Editing a minibinder against polygalacturonase

A phenylalanine on a helix was the most distinctive residue of this site on polygalacturonase, a pectin-cleaving plant enzyme. Beside it lay a leucine-rich loop and the edge of a β-sheet. All structures and binding outcomes here were predicted from computer models, and none was measured.

Target sequence: MTPNGALAIFAIKLLSIGSLGKELKEAGVQNVTVKTATFRGTQNGLRIKSWGRPSSGFARNILFQHVVMINVQNPIIIDQNYCPNNKNCPGQDSGVKVSDATYQDIHGTSATEVAVKFDCSSKSPCNNISLQDVKLTYKNVLPAQASCNHAAGSASGLVQPSSCL

Starting binder, 84 residues: GKDVHIRAPNGSRAVVELSDELAAIYEKIRALSDEELKAYVAEHSRNNGVFLVARLVVLQPAEKSLERMARLVREIPGLGDYFD

Residues written like F10 belong to the target unless marked as the binder's, and numbered positions are always the binder's. The binder's second strand paired with the target strand from T33 to T38, while its helices met F10 and the following loop. Each design was compared with the working design, the best so far.

Design 1. The edits R to Y at position 74 and D to M at position 84 were predicted to leave stability about unchanged. The tyrosine, in helix 4, packed against M1, which arginine had only grazed. The terminal methionine traded a hydrogen bond to Y82 for one from its own backbone to R47.

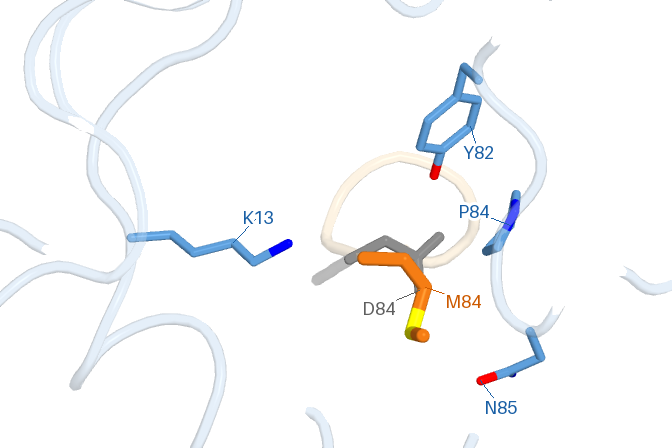
D to M at position 84 near target K13 and Y82, with the old side chain gray, the new one orange and target residues blue. Here and below, any dashes link polar atoms that lie close in one sampled model; the description keeps to bonds found in a majority of the models.

Design 2. Changing I to Q at position 6 was expected neither to help nor to hurt. Isoleucine, on the first strand, had packed against L14 and L15, and the polar glutamine only brushed them. Binder L52 gained contact with L15, perhaps compensating.

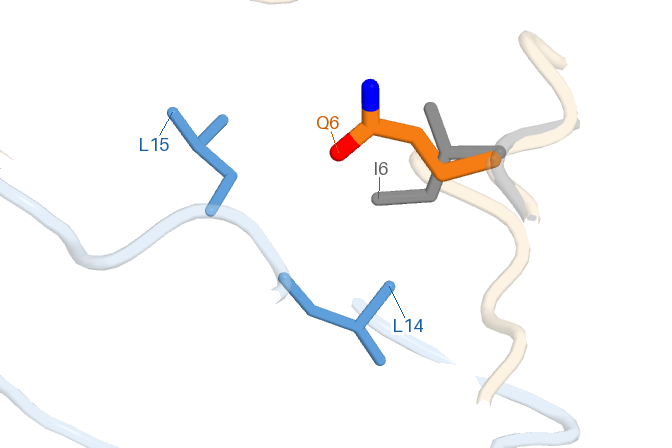
I to Q at position 6, with target L14 and L15.

Design 3. Together, N to E at position 10 and E to L at position 17 were predicted to destabilize the complex. In the loop, glutamate lost asparagine's hydrogen bonds to the backbone of A11 and R40. On the second strand, leucine kept the pairing with T33 but could not form a salt bridge to K35, and binder D3 lost its bridge too. Either edit might have been responsible.

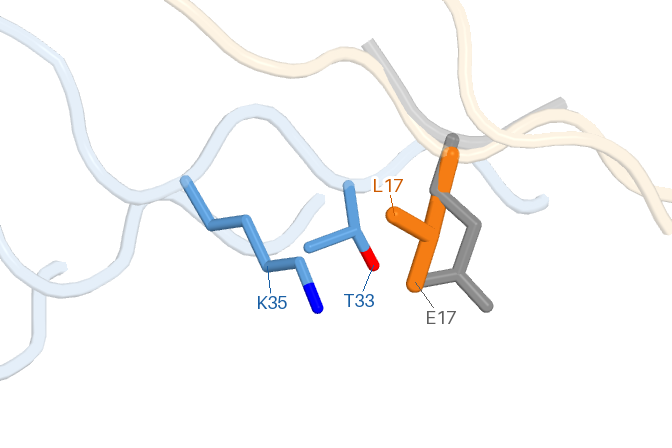
E to L at position 17, with target T33 and K35.

Design 4. The edits S to R at position 45 and D to N at position 81 made little predicted difference. The loop arginine gained a salt bridge to E23. In helix 5, asparagine still touched S19, K49 and Y82, suggesting that a charge was unnecessary there.

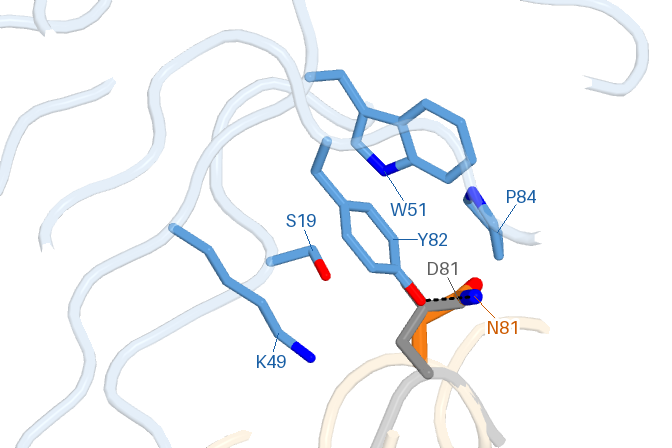
D to N at position 81, with target S19, K49 and Y82.

Design 5. With R to S at position 13 and M to G at position 69, predicted stability held steady. Serine preserved the strand's backbone bond to T38, which needs no particular side chain. Glycine gave up methionine's packing from helix 4 onto F10, a ring that other binder residues also covered.

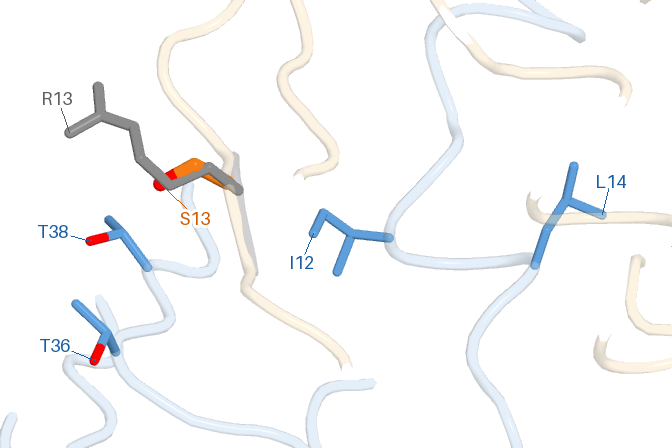
R to S at position 13, with target T36 and T38.

Design 6. The edit D to Y at position 84 was predicted to be neutral. The terminal residue stopped hydrogen-bonding to Y82 and packed against it instead, while its backbone bonded to R47. Neighboring binder F83 lost contact with F10.

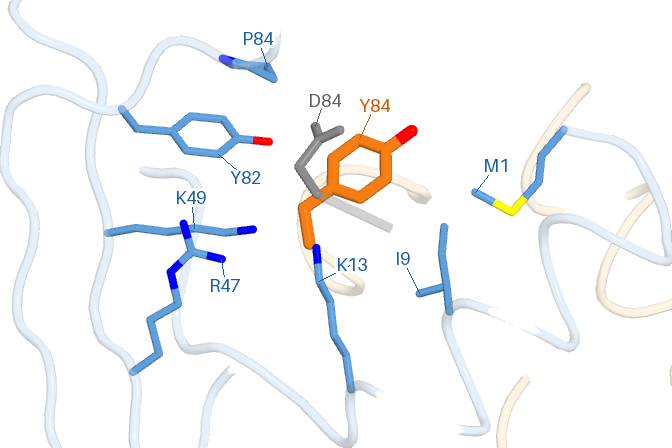
D to Y at position 84, with target R47, K49 and Y82.

Design 7. Replacing G with D at position 78 had no appreciable predicted effect. The loop glycine had made no lasting contact, and aspartate rested against K22 without forming a salt bridge.

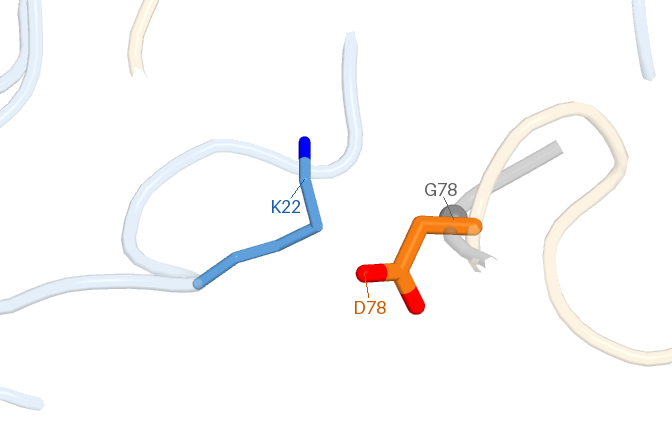
G to D at position 78, with target K22.

Design 8. The edit Y to W at position 82 was predicted to stabilize the complex. Tyrosine, in helix 5, had only skimmed L15, S16 and K49, whereas tryptophan packed along I17, G18, S19 and L20. Its broad ring probably suited this partly nonpolar loop, where glycine leaves the backbone accessible. This became the working design.

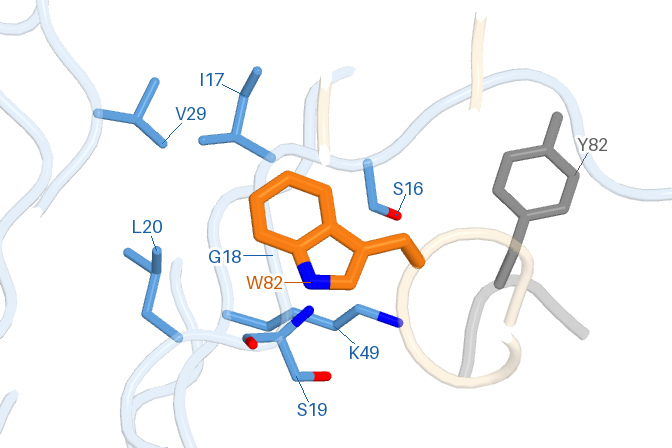
Y to W at position 82, with target I17, G18, S19 and L20.

Design 9. Combining I to R at position 6 with N to D at position 48 was expected to hurt greatly. Arginine abandoned L14 and L15. In helix 3, asparagine had hydrogen-bonded to E26 and the A27 backbone. Aspartate lost those bonds and, although it bridged to K22, sat near the like charge of E26. The binder shifted, and either new charge could have been the cause.

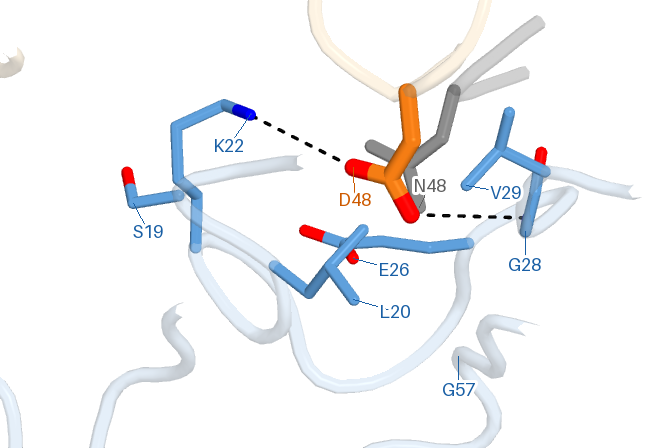
N to D at position 48, with target L20, K22 and E26.

Design 10. Predicted stability stayed level after R to Y at position 55. Both side chains packed from helix 3 onto L15, and a hydrogen bond to the target backbone simply moved from L14 to S16.

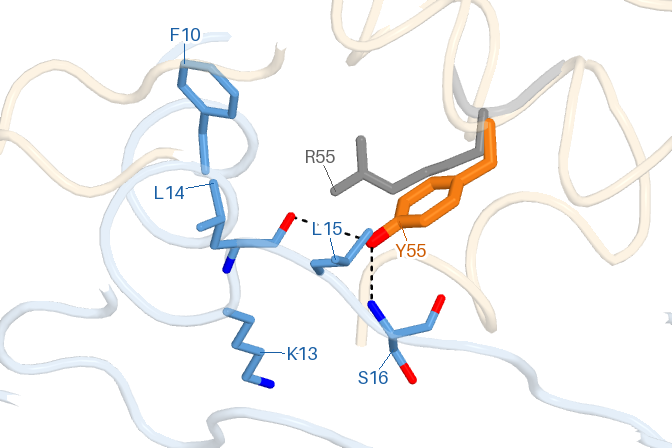
R to Y at position 55, with target L14, L15 and S16.

Design 11. The pair E to W at position 17 and A to E at position 70 was expected to change little. Tryptophan retained the strand pairing with T33 but not the salt bridge to K35, so that bridge seemed dispensable. Glutamate reached from helix 4 to L7.

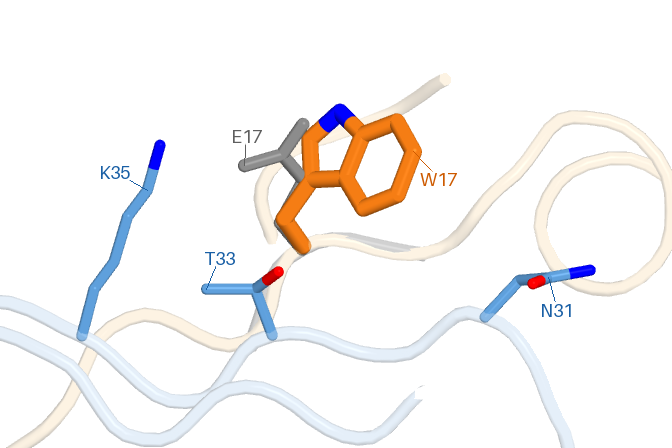
E to W at position 17, with target T33 and K35.

Design 12. The edits R to M at position 55 and L to R at position 59 were expected to help. Both lay in helix 3. Methionine kept the packing on L15 but gave up the hydrogen bond to L14. Position 59 left F10, and its new arginine packed on L14 and bonded to the backbone of K13 and L14. A nonpolar chain beside a long hydrogen-bond donor plausibly suited a loop offering both leucines and carbonyls, though neither edit was tested alone. Both joined the working design.

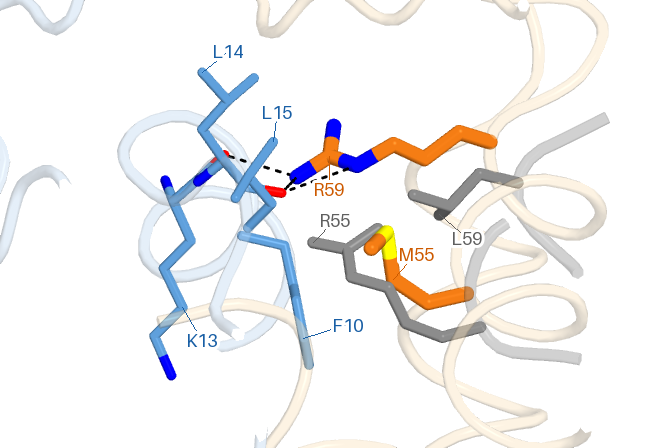
R to M at position 55 and L to R at position 59, with target F10, K13, L14 and L15.

Design 13. A less stable complex was predicted for R to E at position 13 with D to L at position 84. Glutamate kept the strand bond to T38 but lost a bond to the T36 backbone. The terminal aspartate had by now acquired hydrogen bonds to N44, R47 and K49, which leucine exchanged for packing along K13 to L15. Both positions had tolerated earlier edits, so the cost may have reflected these newer bonds or the particular replacements.

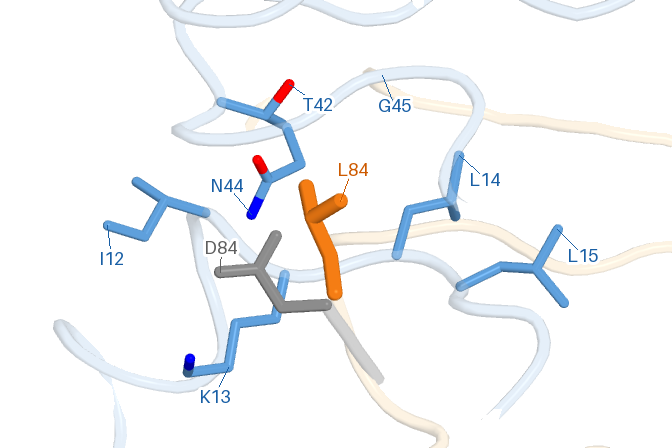
D to L at position 84, with target K13, L14, L15 and N44.

Design 14. The edits E to F at position 67 and W to Y at position 82 were predicted to be roughly neutral. Position 67, in helix 4, moved its packing from L7 to P3. The restored tyrosine missed L20 and V29 but kept tryptophan's packing on I17 and G18 and its backbone bonds to S16 and G18. Seating against this loop may therefore have mattered more than ring identity.

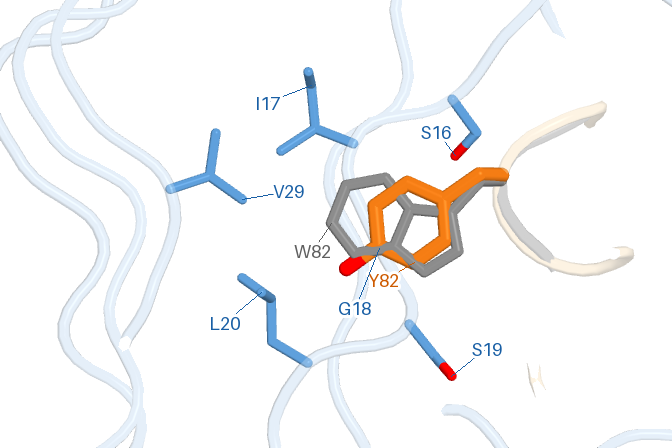
W to Y at position 82, with target S16, I17, G18, L20 and V29.

Design 15. No clear gain or loss was predicted for S to I at position 12. On the second strand, isoleucine still touched L14 and replaced serine's hydrogen bond to the R40 backbone with packing. Binder N10 lost contact with A11 and I12.

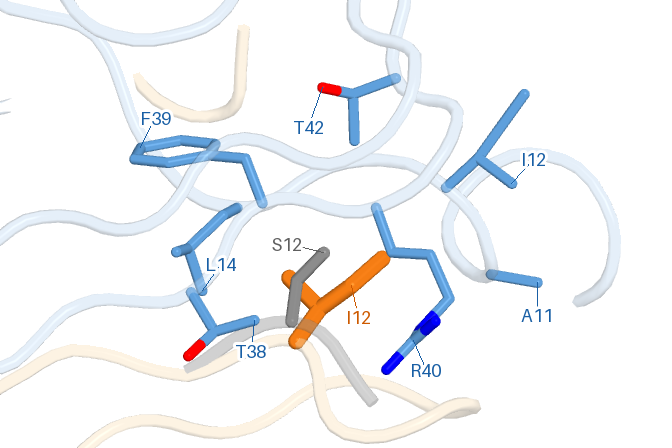
S to I at position 12, with target L14 and R40.

Design 16. Making I to K at position 6 and P to K at position 9 was predicted to destabilize the complex. The first lysine left L14 and L15, and the second, in the loop, lost proline's packing on A11 and hardly reached R40. The binder shifted, as in design 9. Since glutamine had been tolerated at position 6, positive charge there was a plausible, though never isolated, cause.

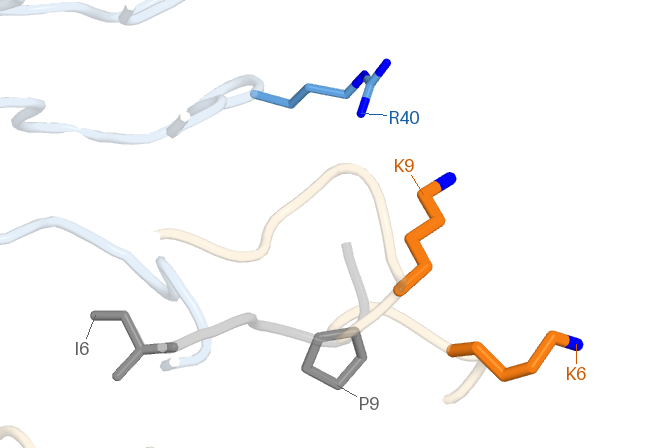
I to K at position 6 and P to K at position 9, with target R40 and the old binder laid onto the new pose.

Design 17. The edit A to Q at position 70 left the predicted stability much the same. The longer side chain still packed from helix 4 onto F10 and also reached A6, suggesting room to spare.

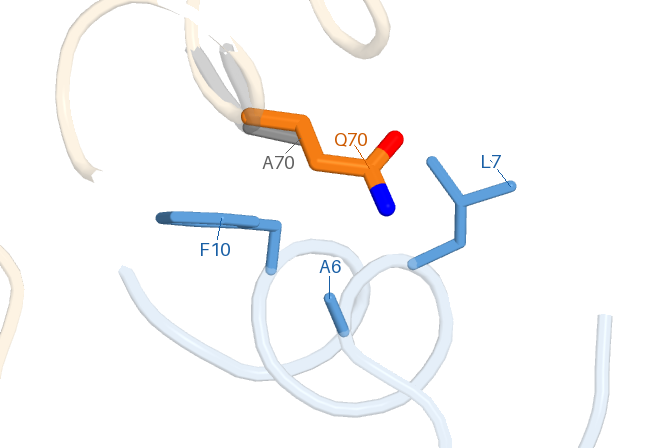
A to Q at position 70, with target A6, L7 and F10.

Design 18. Neither help nor harm was expected from R to F at position 7 with E to D at position 21. Both were peripheral: the first-strand residue only grazed L14 before and after, and the shorter acid in helix 1 lost a faint contact with Q30.

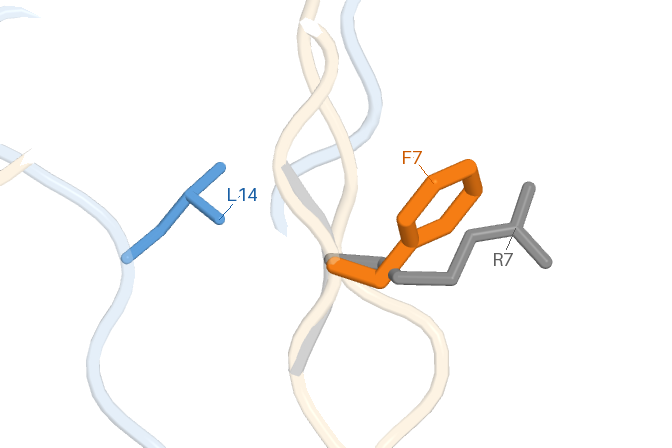
R to F at position 7, with target L14.

The best overall was design 12, carrying W82, M55 and R59 on the binder. Its interface was modeled with confidence, and its complex was predicted to be far more stable than the starting one.

Final binder: GKDVHIRAPNGSRAVVELSDELAAIYEKIRALSDEELKAYVAEHSRNNGVFLVAMLVVRQPAEKSLERMARLVREIPGLGDWFD

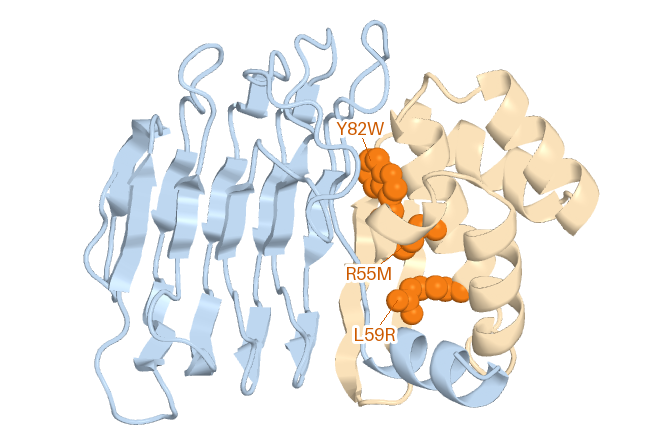
The final complex, with the target pale blue, the binder pale orange and the changed side chains as orange spheres.

Against this target, the predictions favored an aromatic residue at position 82, preferably tryptophan, seated along I17 to L20. They also favored methionine at position 55 against L15, together with arginine at position 59 bonding to the K13 and L14 backbone. These additions rested on backbone pairing through positions 13, 15 and 17, and on nonpolar cover for F10 from positions 66, 70, 73 and 83.

The predictions further favored keeping an uncharged residue at position 6, proline at 9, asparagines at 10 and 48, and aspartate at 84 once its hydrogen bonds had formed. The features to avoid, each seen only in paired edits, were positive charge beside L14 and L15 at position 6, acids at positions 10, 13 and 48, and leucine at 17 or 84. Extra contacts at the rim brought no clear predicted gain.